The target is an EthD domain-containing protein from Sphingobium sp. SA916.

Target sequence: MYVSLAFLKRNPNLTQQEFMDYWINVHAPMCRRILQPFGCRRYTATFPVASSAQATEGLGLDAVVQLAFDTKEQMEEALASPDFGVEERRKSSAHVFDLTAMRDMVGREHDALL

Starting minibinder: MLERLAEAALAPHADDPRAREYLRLSRRYARELDGTDDVFVMNRLMFAVDNVAERVGLPDPIYREVSAALDRFWAEWRARRARRRR

Co-folded model of the target and the binder:
Amino acid sequence: MYVSLAFLKRNPNLTQQEFMDYWINVHAPMCRRILQPFGCRRYTATFPVASSAQATEGLGLDAVVQLAFDTKEQMEEALASPDFGVEERRKSSAHVFDLTAMRDMVGREHDALL
Amino acid sequence: MLERLAEAALAPHADDPRAREYLRLSRRYARELDGTDDVFVMNRLMFAVDNVAERVGLPDPIYREVSAALDRFWAEWRARRARRRR
Repeated sequence: MYVSLAFLKRNPNLTQQEFMDYWINVHAPMCRRILQPFGCRRYTATFPVASSAQATEGLGLDAVVQLAFDTKEQMEEALASPDFGVEERRKSSAHVFDLTAMRDMVGREHDALL
Repeated sequence: MLERLAEAALAPHADDPRAREYLRLSRRYARELDGTDDVFVMNRLMFAVDNVAERVGLPDPIYREVSAALDRFWAEWRARRARRRR
């Protein structure tokens, strides 16, 4: 399975709670509609557990977002799809994240429990 | 191409310091975007360009002009990619 991991900071204009709420209720539902026709197997966000300065400061991240596909080609077609780069998604992404701080990794996932 | 489209879109707003700052900060992303056919690089850089617009506080009417230029660039980039993959 091919996965993209995005290492993200929230837009500094948002509190952590506002960031999580916007991603879950606004951003992800829109992006899910774009991704599903291309065979996206997983679209998740992992948010740090609140209340630990070590957990938050140690990584300097507000979320890790995963996209998972069966093949690299399916992932590339999804990311090259018309709706993936249009104003609606771009503006939503700019509202929720600081994308100048984004780092990512594309790789193959091994699930040792399967 | 994106640099030219953005310059053309913002020519009527040349007196606005936020439009000038947007062009200054986005130029390197635009140049790198013109040279890539890697979709992961394209997505990262194209979204960074919109963060520049938000960071400089680009007014909505001016943002609509540069956003239309980005939409045109995105469509043309996708068309080039499709031709290369045939």

All structures and effects described here come from computational prediction and assessment of the interface, not from measurement.

The first trial makes two edits in the binder's third helix, D50N and E54Y. D50 forms a salt bridge with target R90, and E54 hydrogen-bonds to target N11. When these edits enter the binder, predicted affinity rises, and the variant becomes the incumbent. N50 stays against R90 and hydrogen-bonds to its backbone, while Y54 lies against target A94. A neutral amide and an aromatic ring may suit this patch better than two acids, though either edit could be responsible.

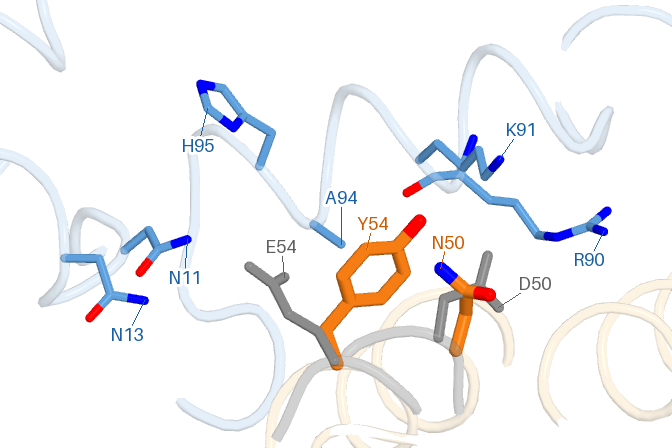
D50N and E54Y near target N11, R90 and A94, with old side chains in gray, new ones in orange and target residues in blue. Only one of the repeated predictions is pictured each time, with dashes for its possible hydrogen bonds; the text goes by what most predictions agree on, which may be fewer bonds.

The second trial combines F40H and R81W. F40, in the third helix, touches target M75, E76, L79 and V106; R81, in the fourth, pairs with target E77 and touches A80. With these edits, computed affinity rises, and both are carried forward. H40 retains M75 and V106, while W81 spreads across E76, E77 and A80. The broad tryptophan ring plausibly repays the lost salt bridge by covering more of the target helix, but its contribution cannot be separated from that of H40.

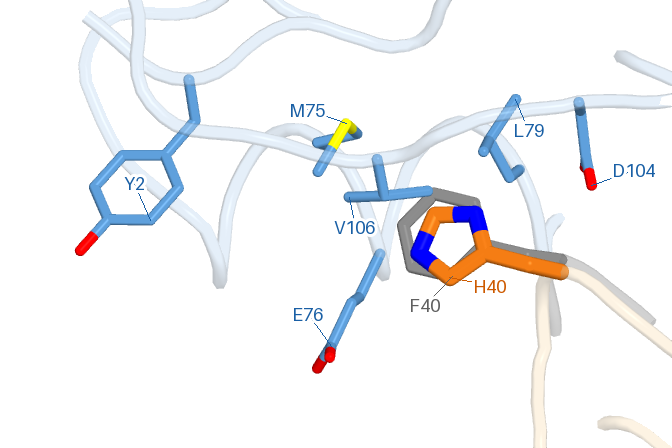
F40H among target M75, E76, L79 and V106.

The third trial, D71T, replaces a fourth-helix aspartate that forms a salt bridge with target R90. The variant's affinity is estimated to be higher than the incumbent's, and it takes over. T71 hydrogen-bonds to R90, and elsewhere binder F47 reaches target M102. A small neutral side chain may be preferable because it engages the arginine without placing negative charge near target E87.

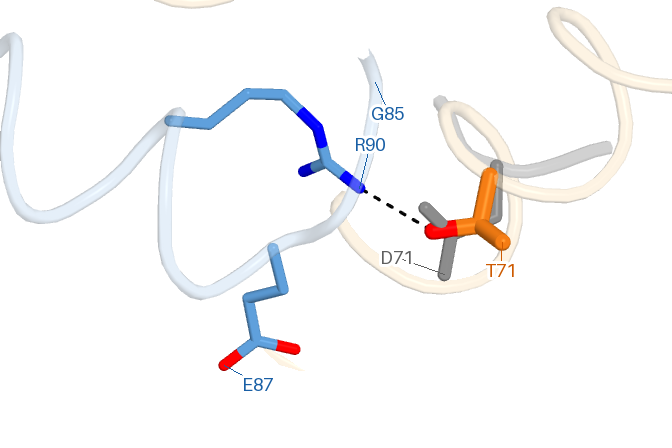
D71T beside target G85, E87 and R90.

The fourth trial makes W74R and E76R in the binder's fourth helix. W74 hydrogen-bonds to the backbone of target A80 and S81 and covers S81, P82, F84 and G85; the binder's E76 has no lasting contact. Computed against the incumbent, the outcome is negative for binding, and the pair is dropped. R74 bonds to the backbone of L79 and S81 but otherwise touches only G85, and R76 stays out of contact. The lost ring surface is a likely cause, although E76R may contribute.

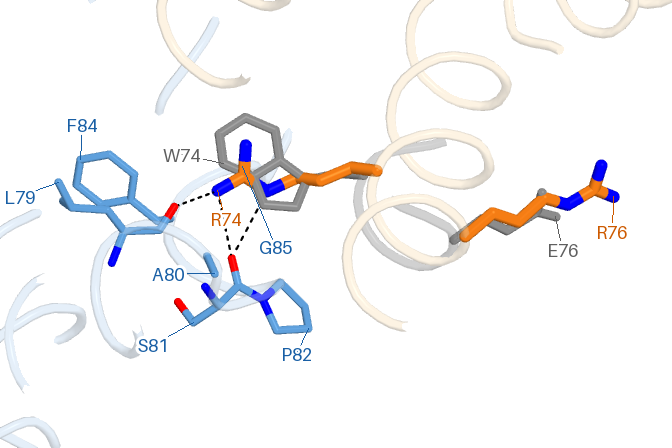
W74R and E76R, shown with target L79 through P82, F84 and G85.

The fifth trial, A48I, enlarges a third-helix residue that makes no regular contact with the target. The binder is predicted to hold the target much less firmly, so the incumbent stays. I48 reaches target L99 and T100, but binder F47 loses M102, and W74 no longer rests against S81 and P82. The branched side chain may gain its contacts at the cost of the fit elsewhere.

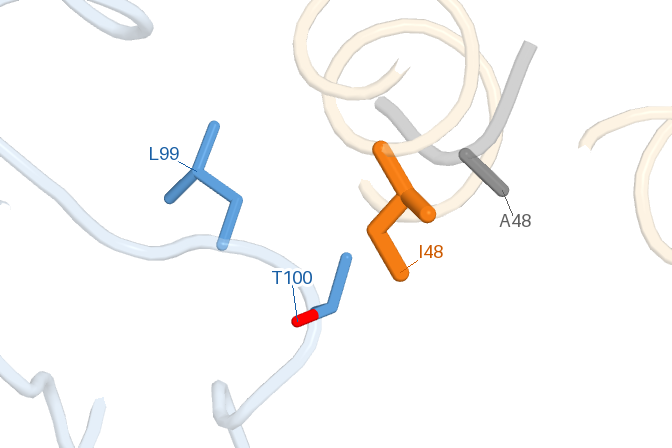
A48I next to target L99 and T100.

The sixth trial pairs A48I with R18K in the second helix, where the old arginine also lies outside the interface. Relative to the incumbent, this variant probably binds far worse, and it is discarded. K18 makes no contact, and I48 touches target L99. Binder F47 again loses M102, and N43 loses its hydrogen bond to the target's L79 backbone. Since A48I is costly alone, it is the likelier cause.

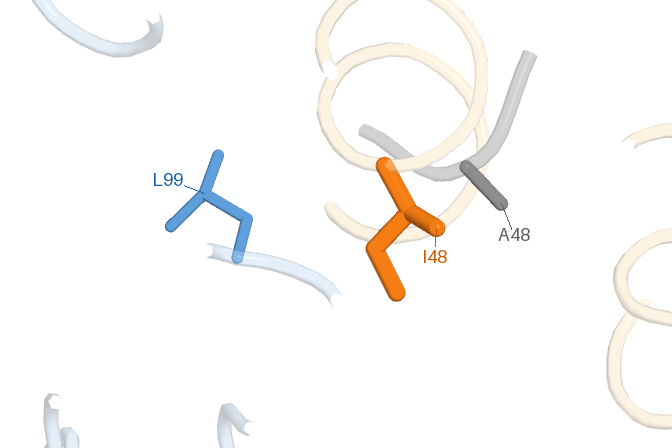
A48I next to target L99.

The seventh trial, W74F, changes only the tryptophan that covers the target between S81 and G85 and bonds to its backbone. When phenylalanine takes its place, predicted affinity falls sharply, and W74 is kept. F74 touches target A80, S81 and P82, but misses F84 and G85 and forms no hydrogen bond. An aromatic ring alone appears insufficient: tryptophan offers both a larger face and an NH donor.

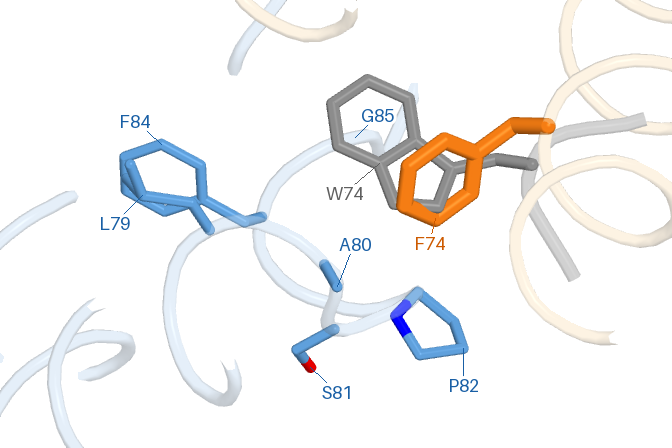
W74F against target A80, S81, P82, F84 and G85.

The eighth trial combines W74R with G35A, at a second-helix glycine outside the interface. With these edits, modelled affinity falls steeply, and neither is retained. A35 makes no contact. R74 bonds to the backbone of target L79 and S81 and touches F84 and G85, leaving P82 uncovered. A flexible arginine may be a poor substitute for a rigid ring, though G35A could also disturb the binder's fold.

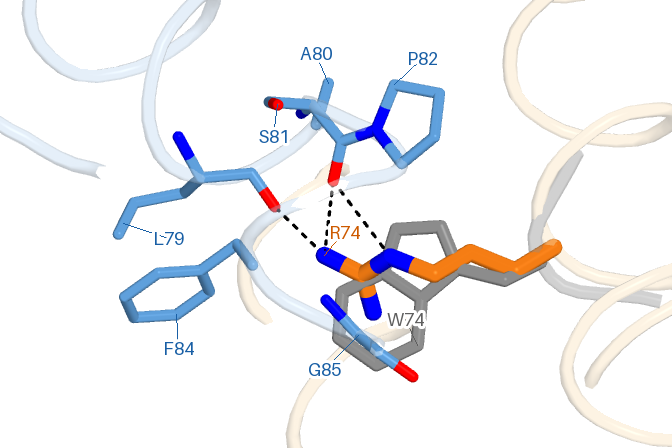
W74R beside target L79, S81, P82, F84 and G85.

The ninth trial makes F47I and S67Y. F47 rests against target L99 and M102, while S67, in the fourth helix, hydrogen-bonds to target E87 and R90. The variant's affinity is estimated to be far below the incumbent's, and it is set aside. The prediction yields no reliable binding arrangement, so new contacts cannot be assigned. Removing the F47 ring or crowding the serine's polar site could each be disruptive.

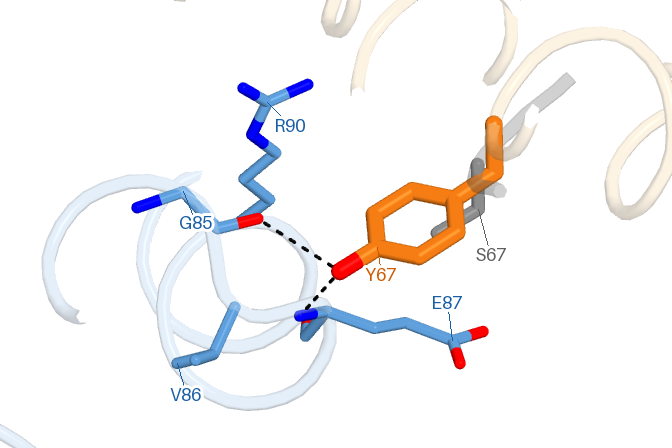
S67Y near target G85, V86, E87 and R90.

The tenth trial, L25E, alters a second-helix leucine that does not touch the target. The computed comparison with the incumbent is unfavorable for binding, so the leucine stays. E25 is also out of contact, while binder F47 trades target M102 for R90. The contacts do not readily explain the result; a charge here may unsettle the binder's own helical packing.

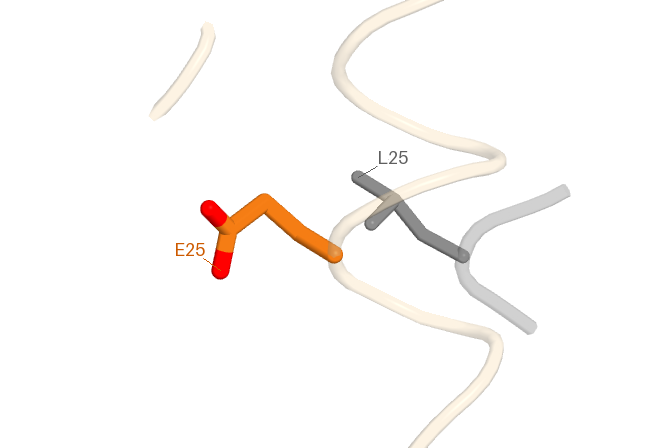
L25E, with no target residue close enough to be drawn.

The eleventh trial joins W74R to N51S, shortening a third-helix asparagine that touches target L99. In the model, the binder holds the target far less firmly, and the incumbent stands. The binder shifts position, and neither S51 nor R74 keeps a persistent contact. Weakening both interface helices at once may be enough to dislodge it.

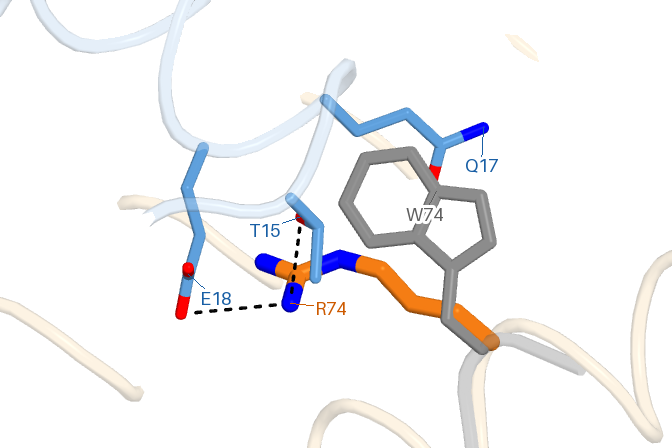
W74R with the old binder laid onto the new pose, shown with target T15, Q17 and E18.

The twelfth trial, R78Q, replaces a fourth-helix arginine that pairs with target E77 and touches A80 and P82. Relative to the incumbent, the variant is expected to bind about the same, and the edit is not adopted. Q78 gives up the salt bridge but preserves the contacts with A80 and P82. The charge seems dispensable, perhaps because binder R85 also pairs with E77.

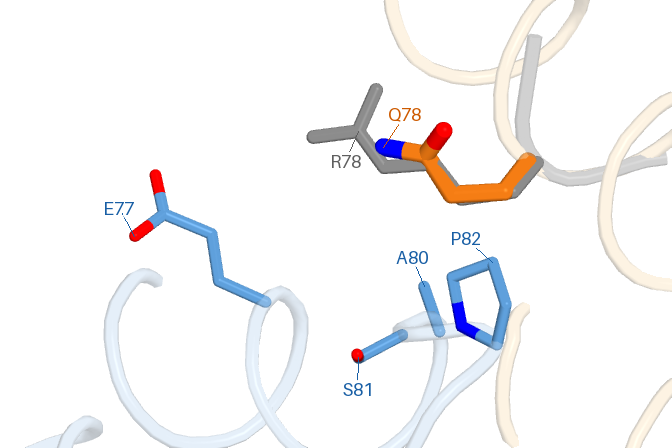
R78Q beside target E77, A80, S81 and P82.

The thirteenth trial combines A48I and W74R, changing the alanine outside the interface and the tryptophan over target S81 to G85. When both enter the binder, predicted affinity drops sharply, and the incumbent remains. I48 touches target T100, while R74 makes backbone hydrogen bonds but loses P82 and F84. Crowding at one position and reduced coverage at the other may both play a part.

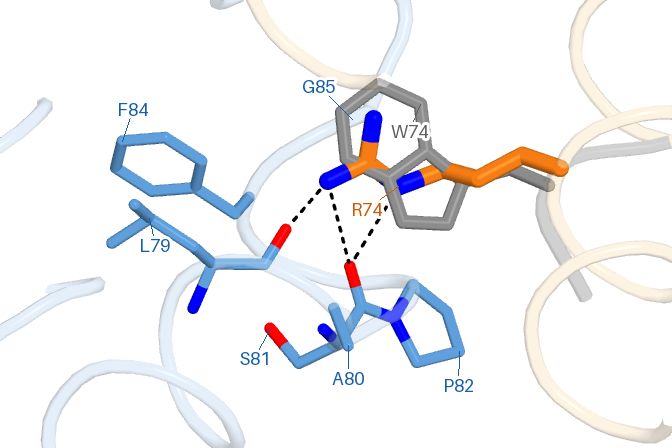
W74R near target L79, S81, P82, F84 and G85.

The fourteenth trial, V39I, slightly enlarges a third-helix valine seated against target E76, L79 and A80. With this edit, computed affinity falls greatly, and the valine is kept. I39 retains L79 and A80 but loses E76, and binder F47 and L70 lose target M102 and R90, respectively. The site appears so snug that a single extra carbon disturbs distant contacts.

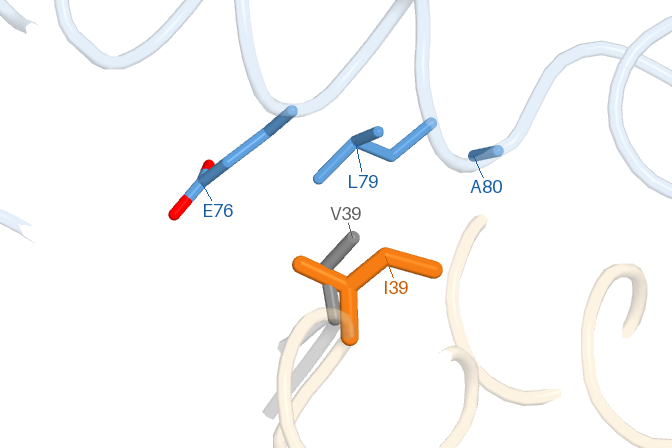
V39I against target E76, L79 and A80.

The fifteenth trial makes T71W and R78S. T71 hydrogen-bonds to target R90, and R78 contacts target E77, A80 and P82. The variant's affinity is estimated to be much lower than the incumbent's, and both edits are rejected. W71 lies against G85 and R90 without the hydrogen bond, S78 only bonds to the A80 backbone, and binder S67 loses its bond to target E87. Excess bulk at 71 or insufficient reach at 78 could account for the loss.

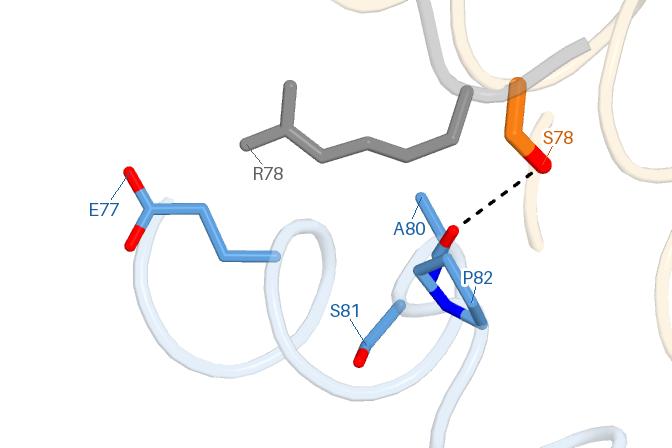
R78S beside target E77, A80, S81 and P82.

The sixteenth trial makes W74N and W77L in the fourth helix. W74 covers target S81, P82, F84 and G85, whereas W77 only grazes target A80. Computed against the incumbent, the outcome is strongly negative for binding, and neither edit is kept. N74 touches only G85, L77 makes no contact, and binder R78 and R85 lose their salt bridges to target E77. Asparagine is probably too small to replace the ring at 74, though W77L may add to the loss.

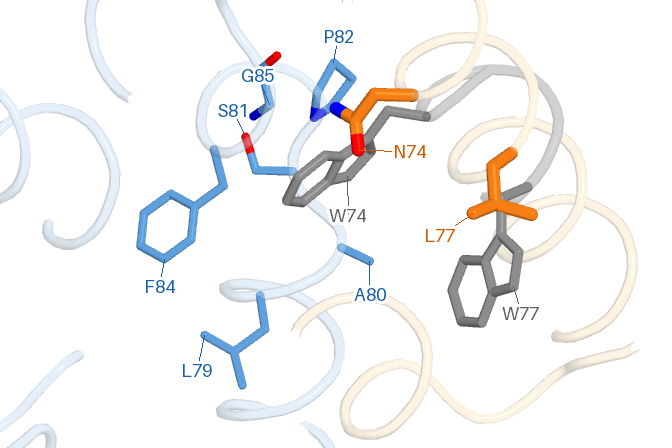
W74N and W77L, shown with target A80, S81, P82, F84 and G85.

The best design is the one from the third trial, which carries F40H, D50N, E54Y, D71T and R81W. It is predicted to bind far better than the starting design, with a confidently modelled interface.

Final sequence: MLERLAEAALAPHADDPRAREYLRLSRRYARELDGTDDVHVMNRLMFAVNNVAYRVGLPDPIYREVSAALTRFWAEWRARWARRRR

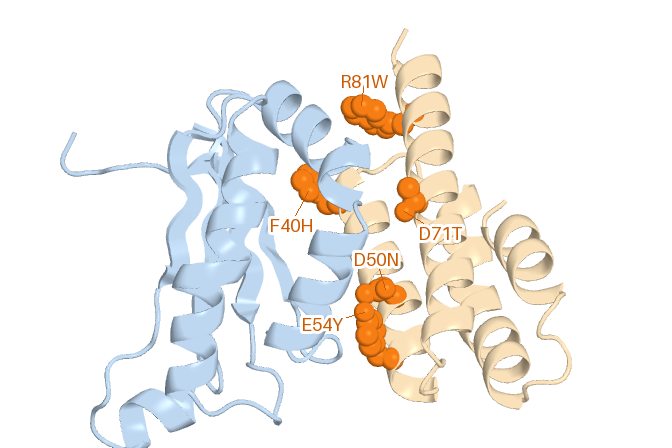
The final complex, with the target in pale blue, the binder in pale orange and side chains that differ from the start as orange spheres.

The predictions favor a binder that meets this target with closely fitted side chains from its third and fourth helices. Position 74 calls for tryptophan, which both covers the target around P82 and F84 and hydrogen-bonds to its backbone. Valine suits position 39, against target L79 and A80, and the favored design places H40 against M75 and V106, F47 against L99 and M102, Y54 against A94, and W81 across E76, E77 and A80.

Around target R90, the predictions favor compact, neutral hydrogen-bonding residues, namely binder N50, S67 and T71, over the starting aspartates at 50 and 71. Binder arginines at 44, 78 and 85 pair with target D104 or E77, although glutamine serves about as well at 78. The predictions argue against replacing W74, enlarging V39 or A48 to isoleucine, or putting an acid at position 25. Large aromatics at 67 and 71 are also suspect, though they appear only alongside other edits.